Researcher: What is the target, and what are we starting from?

Modeller: The target is a Rieske (2Fe-2S) protein from Actinomadura. An antibody Fv is modelled against a site formed by a helix, several strands and nearby loops.

Researcher: Here is the target sequence: MTRLEGIRERLSEDPVVRVETAHGPYVVRLVGGRPVVHHALCPHRGGPLEDAYQVGGLLICAWHRSTFRARDGRTVHGPACSGLPVVPARFDGPDLVVDWPEEPSDATGA

And the starting design: VH: QVQLVQSGAEVKKPGASVKVSCKAFGYTFTKHSIHWVRQAPGQGLEWVGWIFPMFGITRYAQKFQGRVTMTRDTSISTAYMELSRLRSDDTAVYYCARLLELTRGFLDSWGQGTMVTVSS VL: DIQMTQSPSSVSASVGDRVTIACQASQYLFSKVNWYQQRPGKAPQLLIYKAKKLHSGVPSRFSGSGSGTDFTLTINSLQPEDFATYYCQQYVDDVVTFGGGTKLEIK

A model of the two together, with the target as the first chain:
Amino acid sequence: MTRLEGIRERLSEDPVVRVETAHGPYVVRLVGGRPVVHHALCPHRGGPLEDAYQVGGLLICAWHRSTFRARDGRTVHGPACSGLPVVPARFDGPDLVVDWPEEPSDATGA
Amino acid sequence: QVQLVQSGAEVKKPGASVKVSCKAFGYTFTKHSIHWVRQAPGQGLEWVGWIFPMFGITRYAQKFQGRVTMTRDTSISTAYMELSRLRSDDTAVYYCARLLELTRGFLDSWGQGTMVTVSS
Amino acid sequence: DIQMTQSPSSVSASVGDRVTIACQASQYLFSKVNWYQQRPGKAPQLLIYKAKKLHSGVPSRFSGSGSGTDFTLTINSLQPEDFATYYCQQYVDDVVTFGGGTKLEIK
């Protein structure tokens, strides 16, 4: 588990927060009032998802319009053919606790 | 310069439908949701719903579910709101408004309003 | 559903007065309250966004404050052109909710 300090206050200033983690760049955003942590780069060609359109429960990459369900990263519309990685997270007071999967089966690039 | 221009006033009988248009100028129409907000005479603002023109995605206030349809024509940068089975209490000014940023929810540009009068 | 309770429903004040308008949400908001001014016969205009940031061209006599559930709009040194109705508004889960409005009448 990783604790990202002060995320509640940062989200009160900007609904979209980019964070650098030991697992790479991620974005924290509010979806339905809940925190969602997803990979910062679109799986198609690395478009920055802090700039994505968030509408109707969707995230739409600004570069080539790959479309993902915001809650869980499932691909709704290409050109991306793989889902957007989303990691479980919850607030704990002012901080965000991110539940990174315990070392994904030795296939991780870490 | 951002501008939203709406169609003219309408007079309708109960049970009819009305379709109001909202033509956008001065920005990329497909990148911003258009919200519809109405105001009955002497009353406050009431949200009706929104459309995101890029994909035609919509959401309606629960009160209007089943009676409202929002559409757009991206080739002429125009959004539409159609309200069916009109009642006298649908008499209001109907505004379209642009949502500046999809995640922050502020309506920075408003149309001039369209008066819809429903009377027998 | 988030409900917005706006008070007072109307207020009479003189030019130069300080006026405060309150808005309460039924649940916690992450400073996502906006304020609009509507002059008679005109469309609403954005005044303040994110609870306290002035929209471009808005006079500095307007200010917003608050977070969570309690928000205020303050007009310092009221001017004749400030005669209008004021609405708070929030945006949660792609849903817009307006307060009931406060009509500001100048004595």

How do they meet?

Modeller: The structures and the direction of each binding change are computed predictions, unconfirmed by measurement. Numbering is sequential along each chain, without an antibody scheme. Heavy CDR-H2 covers a largely hydrophobic patch around target Tyr53, Val55 and Ile60. CDR-H3 reaches target Asp14 and Pro15, while light CDR-L1 meets target Arg8, Leu30 and Phe91.

Researcher: What happens with heavy S33V, in CDR-H1?

Modeller: Predicted affinity is far lower than for the starting design. Heavy Ser33 only grazes target Val55. Valine might seem a natural partner there, but the variant has no reliable pose, and the contacts do not explain the drop.

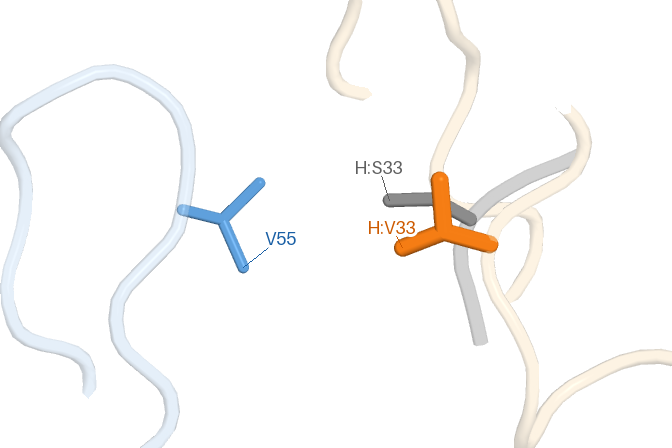
Heavy S33V beside target Val55, with the old side chain gray, the new one orange and the target's residues blue. Dashes in these pictures mark polar contacts in a single prediction; the description keeps to bonds found in a majority of the models.

Researcher: And heavy F52I, in CDR-H2?

Modeller: It scores far below the starting design. Heavy Phe52 rests against target Tyr53 and Val55. Isoleucine is still hydrophobic but branched, so the flat ring may be what fits. That is an inference, as the variant's placement is uncertain.

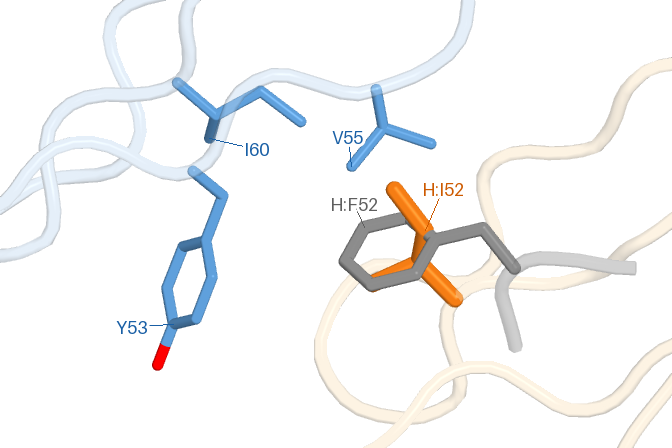
Heavy F52I with target Tyr53, Val55 and Ile60.

Researcher: What about heavy L102T in CDR-H3 with light D93S in CDR-L3?

Modeller: The pair lowers predicted affinity. Heavy Leu102 lies against target Tyr53, and light Asp93 against target Gly32. Both side chains shrink and could lose packing, but the new contacts are unresolved and neither edit can be singled out.

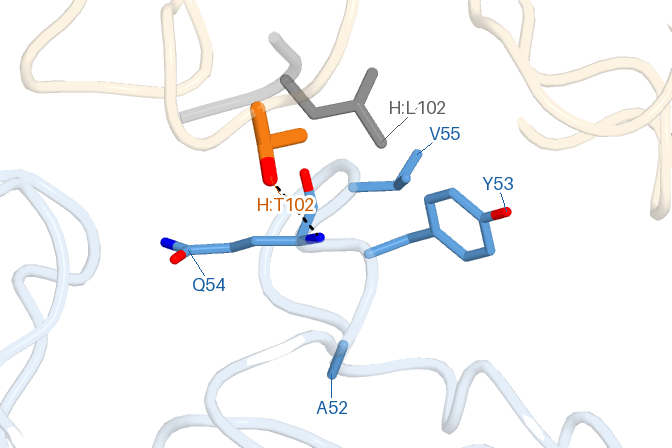
Heavy L102T alongside target Ala52, Tyr53, Gln54 and Val55.

Researcher: How does heavy R104Y fare with light K32R?

Modeller: This variant scores below the starting design. Heavy Arg104, in CDR-H3, forms a salt bridge with target Asp14 and leans on target Pro15. Light Lys32, in CDR-L1, just brushes target Leu30. Tyrosine cannot keep the charge pairing, a plausible cost, though two edits and no dependable pose leave the cause open.

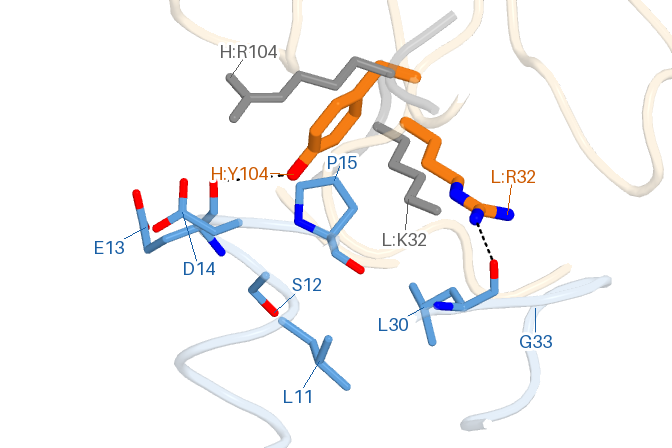
Heavy R104Y and light K32R near target residues including Asp14, Pro15 and Leu30.

Researcher: What does heavy F55H do in CDR-H2?

Modeller: It brings a large fall in predicted affinity. Heavy Phe55 sits against target Ile60 and Arg65. Histidine is smaller and more polar, probably a poor match for the isoleucine, although the variant cannot be placed with confidence.

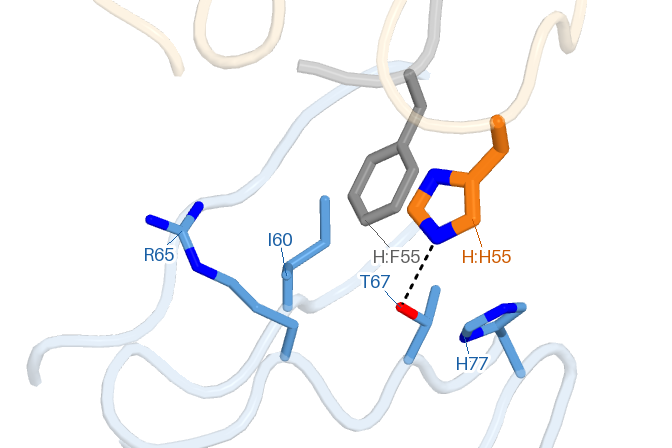
Heavy F55H among target Ile60, Arg65, Thr67 and His77.

Researcher: And heavy K31M together with light F30L?

Modeller: Together they score far below the starting design. Heavy Lys31, in CDR-H1, scarcely reaches target Tyr53, whereas light Phe30, in CDR-L1, nestles among target Arg8, Leu30 and Phe91. The ring has more packing to lose, but there is no trustworthy pose, and either edit could be responsible.

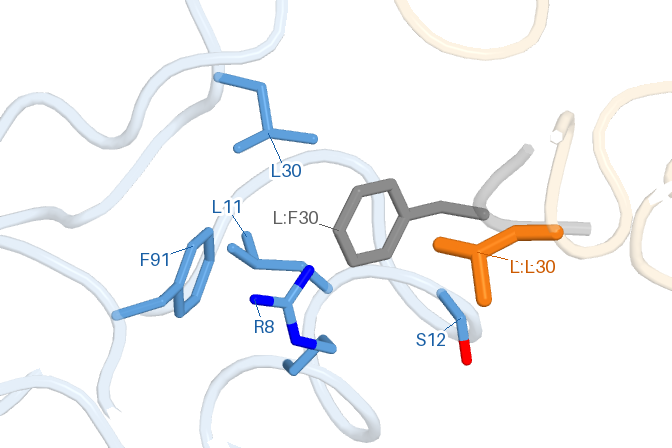
Light F30L with target Arg8, Leu11, Ser12, Leu30 and Phe91.

Researcher: What about light F30M alone?

Modeller: Predicted affinity is much lower. Methionine's contacts are uncertain, but here the loss belongs to this position. A flexible chain probably cannot replace the broad, rigid face that phenylalanine offers to target Leu30 and Phe91.

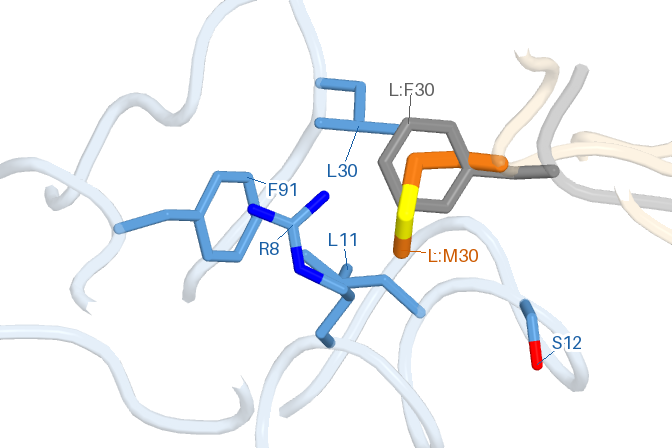
Light F30M, laid onto the earlier design's pose, with target Arg8, Leu11, Ser12, Leu30 and Phe91.

Researcher: How does heavy F55Y compare?

Modeller: It scores far below the starting design. Tyrosine keeps the ring that meets target Ile60 and Arg65 and adds only a hydroxyl. No reliable pose emerges, but alongside histidine it suggests that this spot disfavors polar groups, which are costly to strip of water.

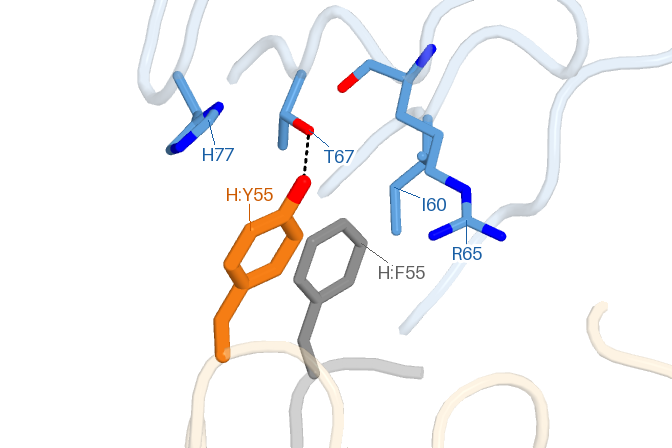
Heavy F55Y near target Ile60, Arg65, Thr67 and His77.

Researcher: What comes of light K32L?

Modeller: Predicted affinity is higher, and this variant becomes the working design. Lysine and leucine both make only glancing contact with target Leu30, so no new contact explains the gain. Possibly an uncharged side chain is easier to accommodate beside that nonpolar surface.

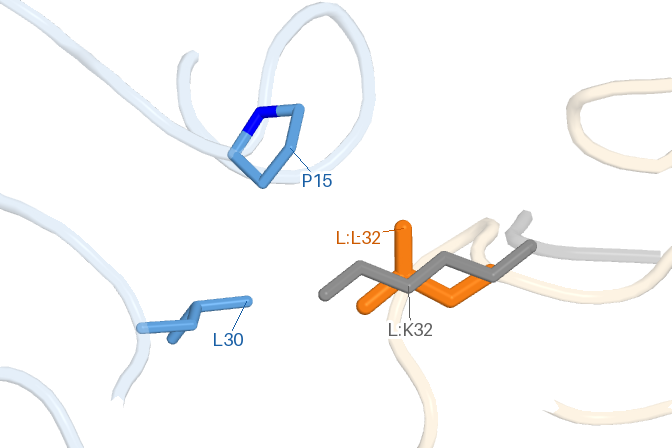
Light K32L beside target Pro15 and Leu30.

Researcher: On that background, what about heavy F52I with light Y28E?

Modeller: The variant falls far below the working design. It removes the ring lying against target Tyr53 and Val55, and replaces light Tyr28, a CDR-L1 residue skimming target Arg8. Glutamate could in principle pair with that arginine, but the pose is too uncertain to tell. The result agrees with heavy F52I alone and says little about the light edit.

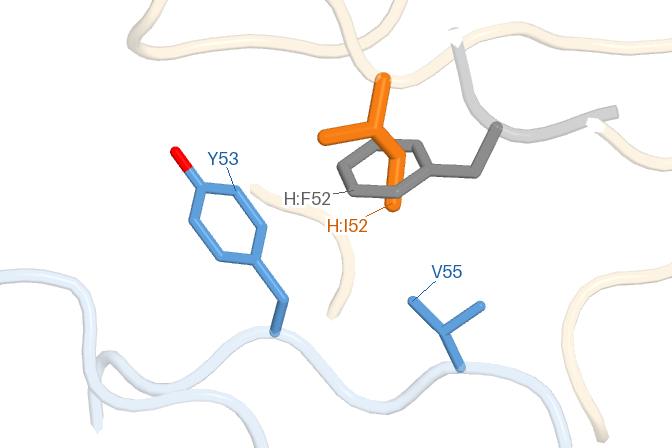
Heavy F52I with target Tyr53 and Val55.

Researcher: And light F30W?

Modeller: Predicted affinity is about the same, so the working design keeps phenylalanine. Both rings press against target Arg8, Leu11, Leu30 and Phe91. Set beside the leucine and methionine variants, this suggests that an aromatic face matters here, while extra size adds nothing evident.

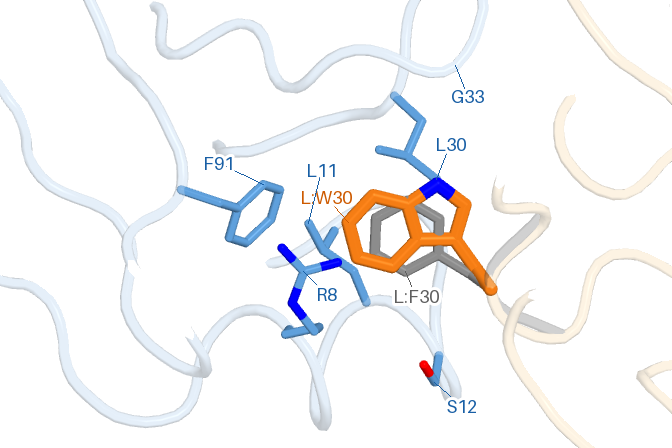
Light F30W among target residues including Arg8, Leu11, Leu30 and Phe91.

Researcher: What happens next door, with light S31I?

Modeller: It scores far below the working design. Light Ser31 sits just within reach of target Ser12, on the helix. Isoleucine removes a hydroxyl and adds branched bulk, which may crowd the helix, though no firm pose is available to show it.

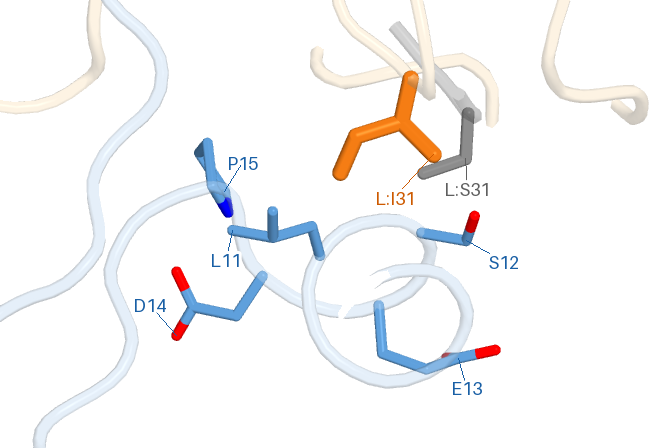
Light S31I beside the target stretch from Leu11 to Pro15.

Researcher: What about heavy F55L combined with heavy L102T?

Modeller: This scores above the working design, and both edits are carried forward. Heavy Leu55 keeps the contact with target Ile60 but gives up target Arg65. Heavy Thr102 trades leucine's contact with target Tyr53 for packing against target Gln54 and a hydrogen bond to its backbone. Elsewhere, heavy Lys31 now meets target Tyr53, heavy Phe52 reaches target Ile60, and heavy Ile57 meets target Val55.

Leucine is nonpolar, unlike histidine and tyrosine, and threonine's hydroxyl suits an exposed strand backbone. Still, neither edit gets sole credit, particularly as heavy L102T also appears in the lower-scoring pair with light D93S.

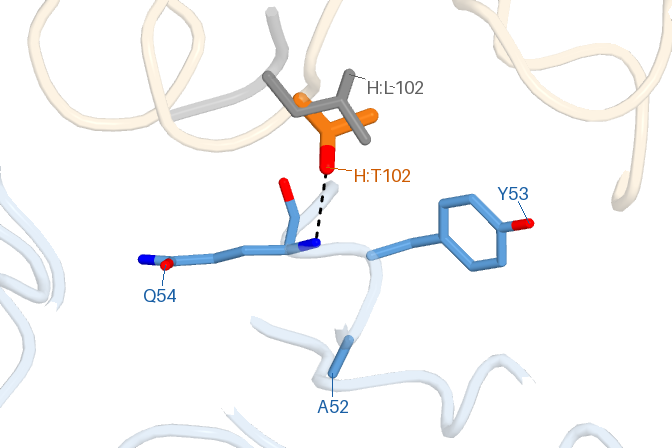
Heavy L102T with target Ala52, Tyr53 and Gln54.

Researcher: How does heavy F52Y do?

Modeller: Predicted affinity drops steeply. Tyrosine retains the contacts with target Val55 and Ile60 but loses target Tyr53. Its neighbors let go too: heavy Met54 of target Tyr53, heavy Leu55 of target Ile60, and heavy Ile57 of target Val55. Heavy Lys31 also ends up near the like charge of target Arg65. The added hydroxyl seems to unsettle the fit of the whole loop.

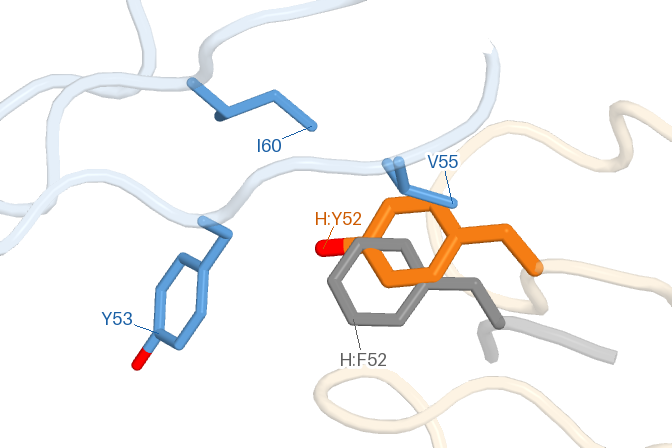
Heavy F52Y beside target Tyr53, Val55 and Ile60.

Researcher: And heavy S33R with light D93N?

Modeller: That pair scores far below the working design. Where serine hardly meets target Val55, heavy Arg33 lies against it and hydrogen-bonds to the backbone of target Gln54. Light Asn93 stays against target Gly32 but lacks aspartate's hydrogen bond to that backbone.

Light Asp94 gains a hydrogen bond to the backbone of target Gly57, but two interactions of the working design disappear: light Ser31's hydrogen bond to the backbone of target Ser12, and light Lys50's salt bridge with target Asp14. The losses may outweigh the gains, and either edit could cause them.

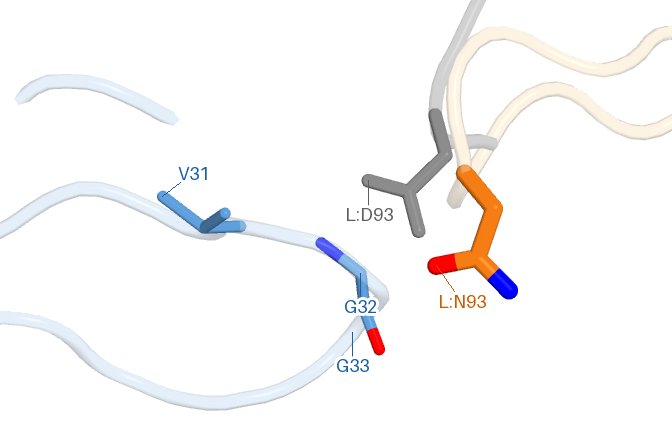
Light D93N next to target Val31, Gly32 and Gly33.

Researcher: What about heavy S33V with light H55Q?

Modeller: Predicted affinity is higher, and both edits join the working design. Heavy Val33 settles against target Val55, a hydrophobic match that serine only approaches, while heavy Ile57 loses its contact with that residue. Light position 55, in CDR-L2, has no persistent target contact as histidine or glutamine.

It is tempting to credit the valine, yet that edit alone scores far below the starting design. The intervening edits or light H55Q may account for the reversal, and no variant separates these possibilities.

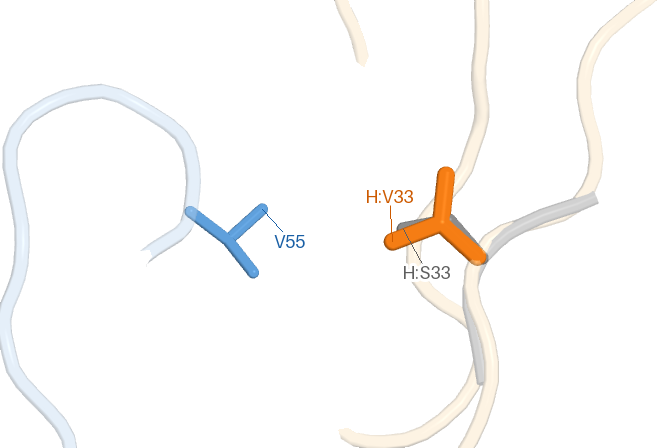
Heavy S33V beside target Val55.

Researcher: Which design is best overall?

Modeller: The one carrying heavy S33V, F55L and L102T with light K32L and H55Q. Its predicted affinity is far higher than the starting design's, and its interface is modelled with confidence.

Its sequence is: VH: QVQLVQSGAEVKKPGASVKVSCKAFGYTFTKHVIHWVRQAPGQGLEWVGWIFPMLGITRYAQKFQGRVTMTRDTSISTAYMELSRLRSDDTAVYYCARLLETTRGFLDSWGQGTMVTVSS VL: DIQMTQSPSSVSASVGDRVTIACQASQYLFSLVNWYQQRPGKAPQLLIYKAKKLQSGVPSRFSGSGSGTDFTLTINSLQPEDFATYYCQQYVDDVVTFGGGTKLEIK

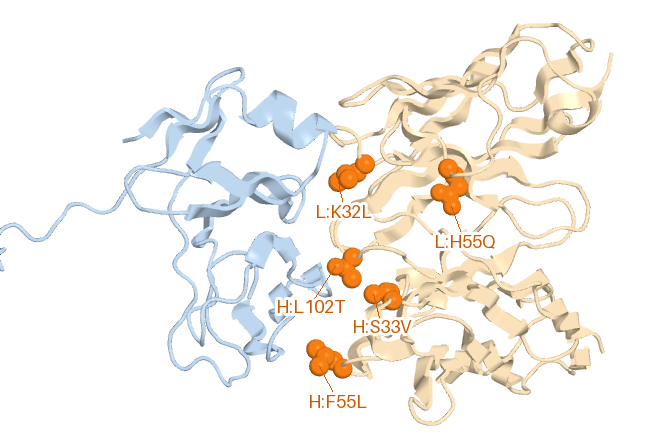
The whole final complex, with the target pale blue, the binder pale orange and side chains that differ from the start as orange spheres.

Researcher: So what does this target want from a binder?

Modeller: The predictions favor hydrophobic cover over target Tyr53, Val55 and Ile60, centered on heavy Phe52 and supported by heavy Trp50, Met54 and a nonpolar residue such as leucine at heavy 55. Heavy Val33 fits against target Val55, and heavy Thr102 bonds to the backbone of target Gln54, but each is favored only in combination with other edits.

Toward the helix, they favor an aromatic ring at light 30, a small polar serine at light 31, and leucine at light 32, which rests on target Pro15 in the final model. The positive charges of heavy Arg104 and light Lys50 pair with target Asp14, while light Asp93 and Asp94 bond to the backbone at target Gly32 and Gly56, respectively.

They disfavor isoleucine or tyrosine at heavy 52, polar rings at heavy 55, losing the ring at light 30, and isoleucine at light 31. Replacing heavy Arg104 or light Asp93, or putting arginine at heavy 33, also looks risky, though that evidence comes only from paired edits.